The starting design was an antibody Fv, modelled against a Bacterial toxin 50 domain-containing protein from Pseudomonadaceae. It sat with acidic light-chain loops facing a positively charged patch, while its heavy chain rested against the target's loops.

Target sequence: MAQQSKNSGLLQTIPKDFPEVSTKISQRQNRHTAGTQQLEERGSVGFVNSVSDAQKVLDAYHSGQVKILGKNGQGFPVVKFEGVTGTNVNLGVGITDQPTNVFVIKGTKKPSIVPTNPNWSQK

Starting design: VH: QITLKESGPTLVKPTQTLTLTCTVSGFSLTSHHVNWIRQPPGKALEWLGVIWGNGKKIYNAAFMSRLTITKDNSKNQVVLTMNNMDPVDTATYYCARTDPEDNIYAFDYWGQGTLVTVSS VL: DIQMTQSPSSLSASVGDRVTITCKASQDIIDDVAWYQQKPGKAPKLLIYDADLRFTGVPDRFSGSGYGTDFTFTISSLQPEDIATYFCQQYYRNPRTFGQGTKLEIK

Backbone model:
């Protein structure tokens, strides 16, 4: 097994009051993955470049290699991970293709990785 | 703390223009979208349109020719204008928000609604 | 436009019963479905979004499931305060459209 990184300043144990999230990205990720029919049909939402990139974020979350920023209004973890850059889209506020290393881990049994505001902060 | 409240006339004569105001609190009109939905008595809800945080408007094509949605971000007000009212437009009118930042595109908070009756 | 066909139109059940309501979309909408509760004379309240995610503050007895065209809303143990009309809504494409609703009564 690969050793966990120690004392990096980014290593964090998942807090006990956070949801128990499955370790494998679900097919719901296609809603937020470049080049998929699901993203194309939904339109104007944030996305990652591949399911593999989403899996890297989720793996990093479970291995303590993300910076945990908090939980969003729905209780989903919000994390920063420098190993993946996604695209934030929020057309309502004029954001069409904003690069971000900040992600929402949406769901529990069927998780997906949704890019969000790179300046996200706990409210 | 998040609230929306519709206000305006409750009785309108046929052919008149309806103007309803949605006053919001607890969130910014620059970061959230506000929708108008109506419910005729005993019938399903009908989506009328939306105004986005950046001011873009999208209307249901069925109402598009007589519908205008505007807002004043500083007054926390979203205004629905609907021309040429007819008795079939009698309904409870709601405003409701969507939260694009948290990727909630359902209507997460609704106003209490206001019944508008269109009759002679 | 995407039609949402909801069933049953009305339902009577006892406190503690498991209640199930279904909604069928006229085309594939993935999981862009919400479920709302509306009590008489009151505004709708969001219970479930994205087919199976509970909105914040919603009790655990409310749940949703489905993908594609067939969606289910469940109350695991009916409570007296759950008397209401429940309806589904799609937000996959504009115009947003709603089911006709299910009126739930307590025996």
């Amino acid at each position: 097994m690969a050793q966990q990184s120690k004392n990096s300043g980014l290593l964090q144990t998942i807090p006990k009051d956070f949801p128990e999230v499955s370790t494998k990205i679900s097919q719901r990720q296609n809603r937020h993955t470049a080049g998929t029919q699901q993203l194309e049909e939904r339109g104007s939402v944030g996305f990652v470049n591949s399911v593999s990139d989403a899996q890297k974020v989720l793996d990093a979350y479970h291995s303590g290699q993300v910076k945990i920023l908090g939980k969003n209004g729905q209780g989903f973890p919000v994390v920063k991970f420098e190993g993946v850059t996604g695209t934030n889209v929020n057309l309502g506020v004029g954001i069409t293709d904003q690069p971000t290393n900040v992600f929402v881990i949406k769901g529990t049994k069927k998780p997906s990785i949704v890019p969000t505001n790179p300046n996200w902060s706990q409210k | 703390q998040i609230t929306l409240k519709e206000s305006g006339p409750t009785l309108v004569k046929p052919t008149q223009t309806l103007t309803l105001t949605c006053t919001v609190s607890g969130f910014s009109l620059t970061s959230h979208h506000v929708n108008w939905i109506r419910q005729p008595p005993g019938k399903a809800l009908e989506w009328l349109g939306v105004i986005w945080g950046n001011g873009k408007k999208i209307y249901n094509a069925a109402f598009m020719s007589r519908l205008t949605i505007t807002k004043d971000n500083s007054k926390n007000q979203v205004v629905l204008t609907m021309n040429n009212m007819d008795p079939v437009d009698t309904a409870t009118y709601y405003c409701a928000r969507t939260d694009p930042e948290d990727n909630i595109y359902a209507f997460d908070y609704w106003g209490q609604g206001t019944l508008v009756t269109v009759s002679s | 436009d995407i039609q949402m066909t909801q069933s049953p139109s009305s339902l009577s059940a006892s406190v503690g019963d498991r209640v199930t309501i279904t909604c069928k979309a006229s085309q594939d909408i993935i999981d862009d479905v919400a479920w709302y509760q509306q009590k008489p004379g009151k505004a709708p309240k969001l219970l479930i979004y994205d087919a199976d995610l509970r909105f914040t503050g919603v009790p655990d007895r409310f749940s949703g499931s489905g993908y594609g065209t067939d969606f289910t809303f469940t109350i695991s143990s009916l409570q007296p305060e759950d008397i209401a009309t429940y309806f589904c809504q799609q937000y996959y494409r504009n115009p947003r459209t709603f089911g006709q609703g299910t009126k739930l009564e307590i025996k």

Binder residues are marked HC (heavy chain) or LC (light chain), unmarked residues belong to the target, and numbering is sequential along each chain. Nothing was measured at the bench: every structure and outcome here was computed.

LC D31, LC D32, LC D50 and LC D52 formed a web of salt bridges with the target's R28, R31, R42, K106 and K110. HC I104, LC Y49, LC F55 and LC T56 gathered around Q74, and HC W52 and HC N54 met the loop at L91 and G92. Each trial was compared with the baseline, the best design up to that point.

The first trial, HC D102F, replaced a CDR-H3 aspartate that grazed N72 and G73. With it swapped in, the binder ended up weaker in the prediction. The phenylalanine lay against G73 and Q74, while HC I104 lost its contact with Q74, so the ring may have displaced a useful neighbor.

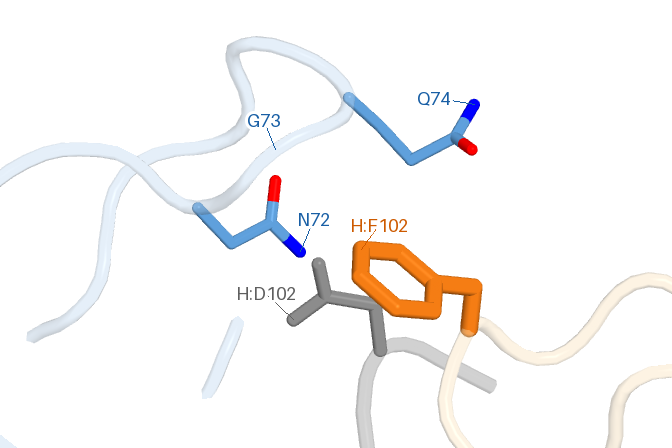
HC D102F near N72, G73 and Q74, with the old side chain gray, the new one orange and target residues blue. Each close-up shows one of several predicted models, with close polar atoms joined by dashes; the text follows the consensus of the predictions, so the two can differ.

HC T30I + HC W52S changed a threonine that brushed G92 and V93 and a tryptophan that rested on L91 and G92. Set against the baseline, its predicted binding was inferior. The isoleucine reached G92, but the serine made no lasting contact. Losing the broad tryptophan surface was the likely cost, although the mutations were not tested separately.

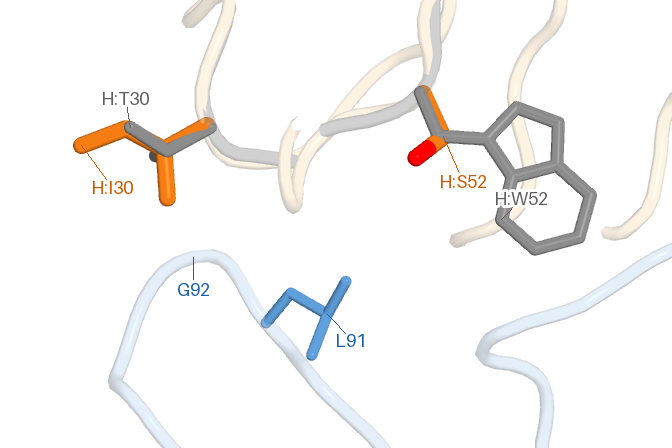
HC T30I + HC W52S beside L91 and G92, with the old binder laid onto the new pose.

HC G53S added a side chain to a CDR-H2 glycine that skimmed G92. Per the model, it lowered affinity, even though the serine hydrogen-bonded to the backbone of G92. The contacts did not explain this; perhaps the loop needed glycine's flexibility.

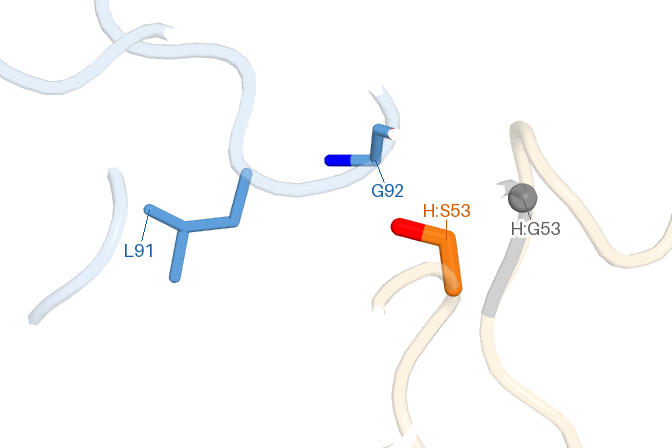
HC G53S beside L91 and G92.

LC D52K reversed the charge of a CDR-L2 aspartate paired with R28 and K110. Its computed effect was to weaken binding. The lysine sat close to R28, the binder shifted, and HC I104 came off Q74. Repulsion between positive charges probably outweighed the heavy-chain contacts gained elsewhere.

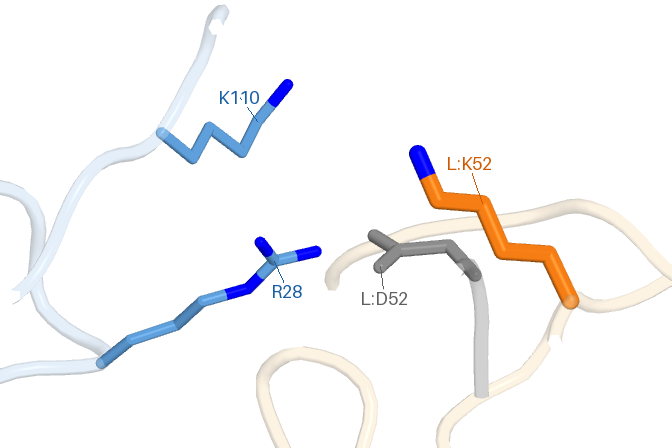
LC D52K with R28 and K110.

LC Y49T + LC Y92D replaced a framework tyrosine lying against Q74 and a CDR-L3 tyrosine lying against E41. Put simply, the pair was predicted to make the binder stick less tightly. The threonine had no stable partner, and the aspartate put negative charge beside the acidic E41. Either could have been responsible.

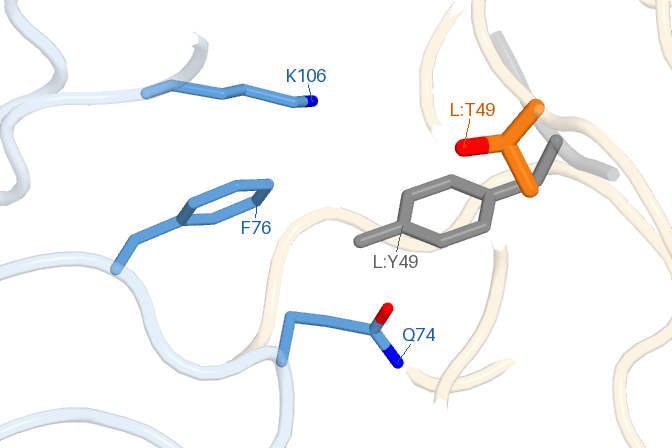
LC Y49T with Q74, F76 and K106.

HC T30L + HC E101K altered two peripheral residues, the first just reaching G92 and V93, the second N90 and T116. The predicted binding outlook was negative. Both replacements stayed marginal. Elsewhere, HC W52 and LC D31 gained contacts while HC I104 lost Q74, leaving no clear cause.

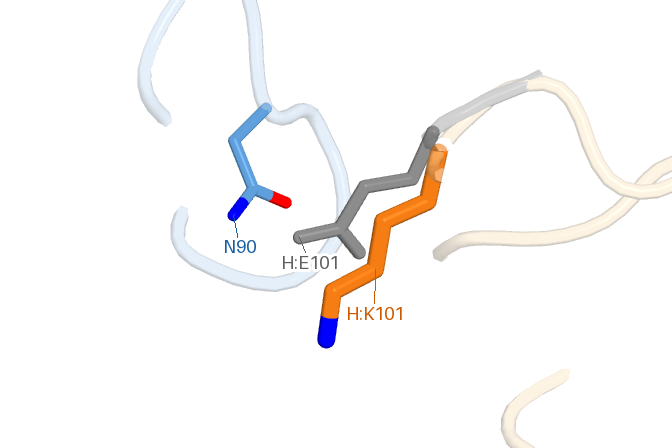
HC E101K near N90, with the old binder laid onto the new pose.

HC N103D put a charge on a CDR-H3 position that lightly touched K106 and V114. The swap gave a stronger predicted binder and became the baseline. The aspartate formed salt bridges with R42 and K106, a hydrogen bond to H32 and a backbone hydrogen bond to K106, while LC R93 paired with E41. Nearly identical to asparagine in shape, aspartate probably helped by matching the positive surroundings.

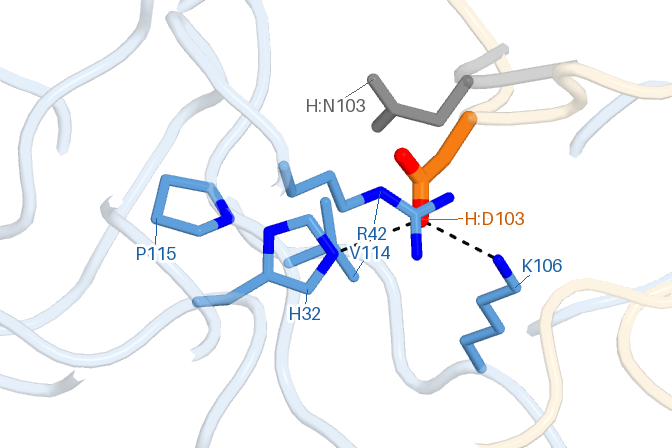
HC N103D among H32, R42, K106 and V114.

LC D31T removed a CDR-L1 charge that bridged R28 and R31. Its modelled binding was about the same as the baseline's, and it was not kept. The threonine nestled against R28 and hydrogen-bonded to it, apparently making up for the lost salt bridges.

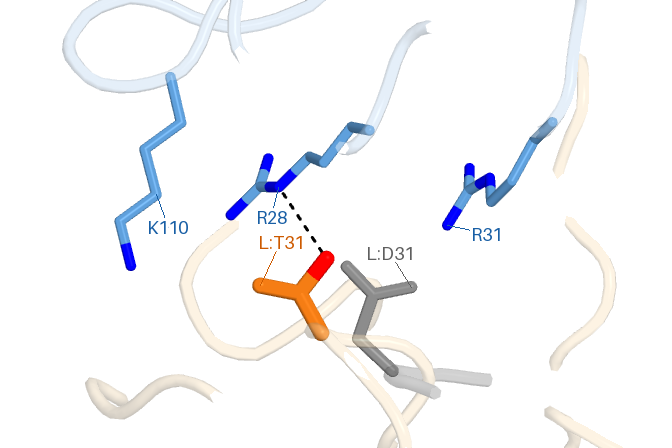
LC D31T with R28, R31 and K110.

LC D50W replaced a CDR-L2 aspartate that paired with R31 and K106 and made a backbone hydrogen bond to R28. According to the model, affinity fell sharply. The variant could not be placed reliably, so its contacts were unknown. A bulky, neutral ring plausibly fitted poorly between two positive side chains.

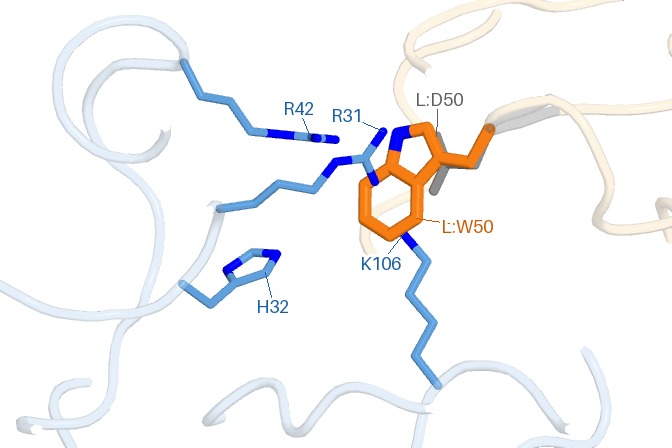
LC D50W laid onto the earlier design's pose, with R31, H32, R42 and K106.

LC D32Q exchanged the CDR-L1 aspartate linking R31 and R42 for a longer, neutral amide. What this did to predicted binding was weaken it greatly. Again no trustworthy pose emerged, which suggested that polarity alone could not substitute for a short, charged side chain here.

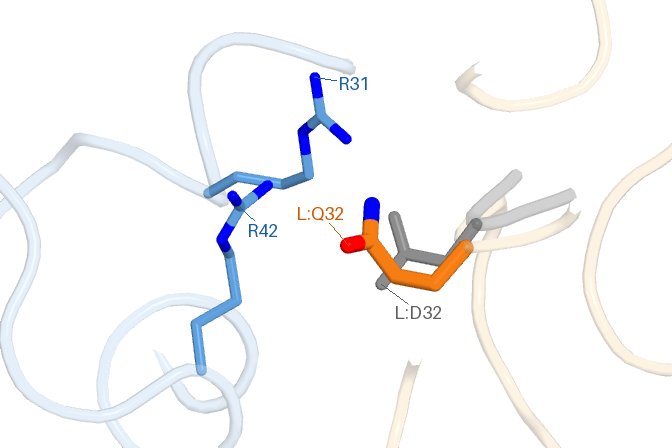
LC D32Q with R31 and R42.

HC D102L + HC Y105F changed two CDR-H3 residues: the aspartate grazing N72 and G73, and a tyrosine resting on R42 and V45. In short, the binder was expected to stick more tightly, and both mutations joined the baseline. The new residues touched the same partners, so the contacts offered no explanation. Shedding polar groups may have made the loop easier to bury, but neither mutation could be credited alone.

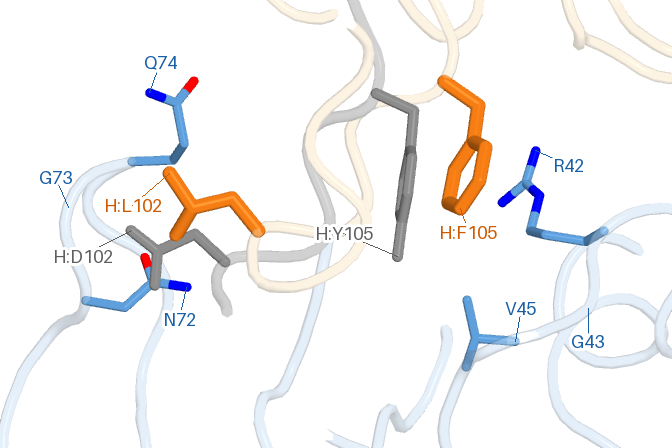
HC D102L + HC Y105F with R42, V45, N72 and G73.

LC Y91D replaced a CDR-L3 tyrosine in faint contact with R31 and R42. The computed outlook for binding was positive, and the mutation was carried forward. The aspartate formed a salt bridge with R42, and HC W52 settled against L91. An acid seemed to make better use of the nearby arginine than the ring had.

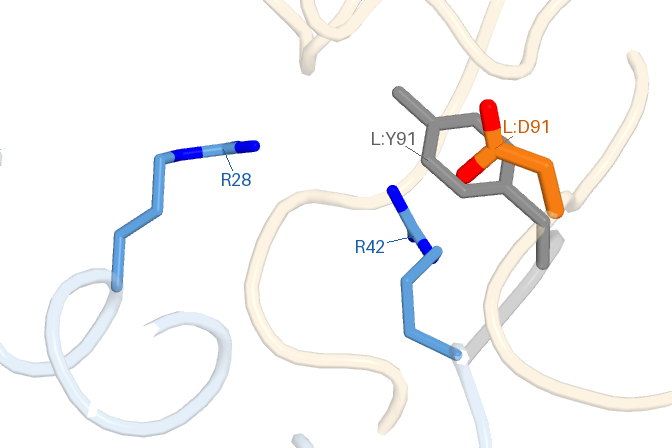
LC Y91D with R28 and R42.

HC S31E placed an acid in CDR-H1, where serine had brushed G92. With that swap, the binder came out weaker in the model. The glutamate likewise only skimmed G92, so the cause was unclear, though a charge without a partner may have been a liability.

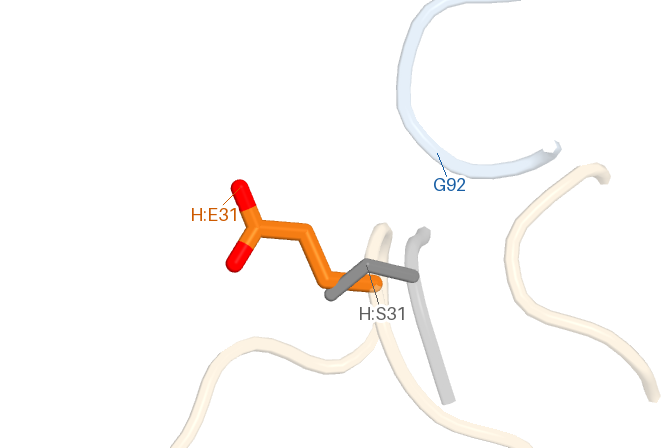
HC S31E near G92.

HC L102Y replaced the recently added leucine, which by now lay against N72. Compared with the baseline, predicted binding was poorer. The tyrosine leaned on G73 and Q74, and although new hydrogen bonds appeared elsewhere, LC Y49 and LC F55 lost their packing against Q74. Like phenylalanine earlier, it seemed to crowd out other partners of Q74.

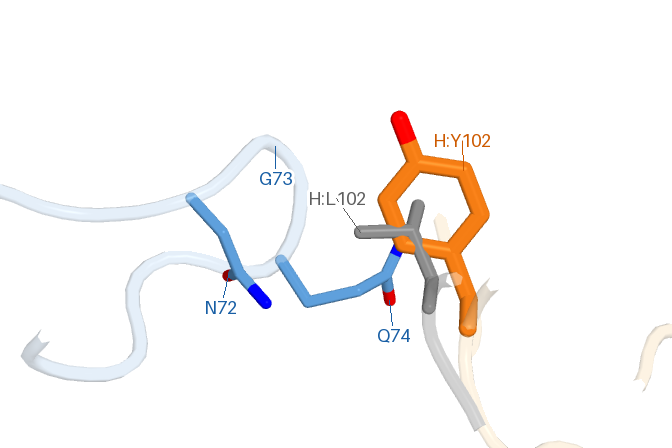
HC L102Y with N72, G73 and Q74.

HC D103N restored asparagine where aspartate had engaged H32, K106 and V114. The model indicated a large drop in affinity. Only the backbone hydrogen bond to K106 survived at this position, supporting the idea that the charge anchored the loop.

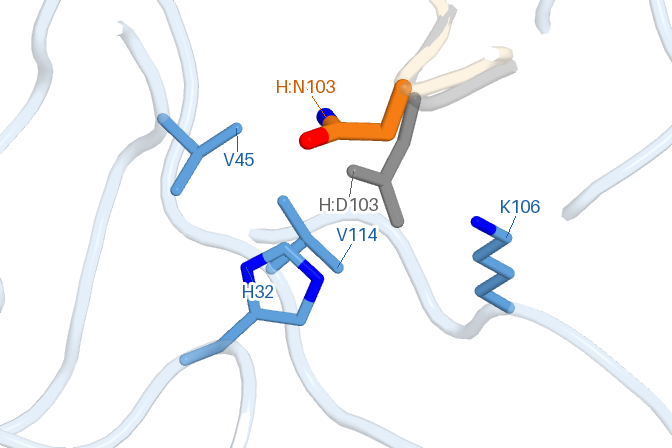
HC D103N with H32, V45, K106 and V114.

The best design overall carried HC D102L + HC N103D + HC Y105F + LC Y91D. It was predicted to bind far better than the start, with a confidently modelled interface.

Final design: VH: QITLKESGPTLVKPTQTLTLTCTVSGFSLTSHHVNWIRQPPGKALEWLGVIWGNGKKIYNAAFMSRLTITKDNSKNQVVLTMNNMDPVDTATYYCARTDPELDIFAFDYWGQGTLVTVSS VL: DIQMTQSPSSLSASVGDRVTITCKASQDIIDDVAWYQQKPGKAPKLLIYDADLRFTGVPDRFSGSGYGTDFTFTISSLQPEDIATYFCQQDYRNPRTFGQGTKLEIK

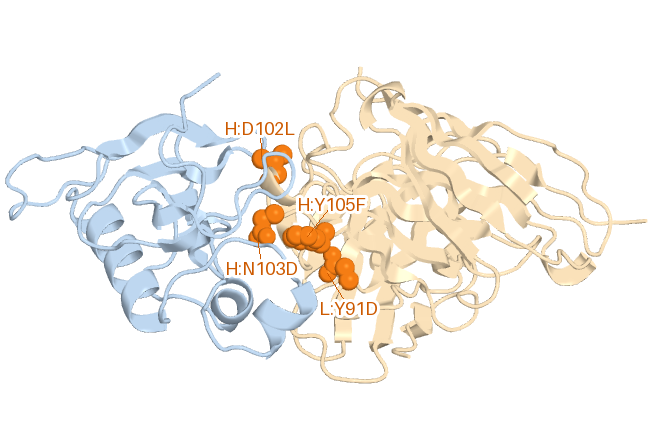
The final complex, with the target pale blue, the binder pale orange and side chains that differ from the start as orange spheres.

Above all, the predictions favored short acidic side chains facing the target's R31, R42 and K106: aspartates at LC 32, LC 50, LC 91 and HC 103. LC 31 was more forgiving and accepted threonine. Around that charged core, they favored keeping aromatic surfaces, with HC W52 against L91 and LC Y49 and LC F55 against Q74, along with the pairing of HC L102 near N72 and HC F105 on R42 and V45. These packing preferences rested largely on contacts and double mutations, so they were less certain.

The predictions argued against neutralizing the core aspartates, placing like charges beside R28 or E41, and crowding Q74 with an aromatic ring at HC 102. Near G92, they preferred the small original residues, glycine at HC 53 and serine at HC 31, to the larger ones tried.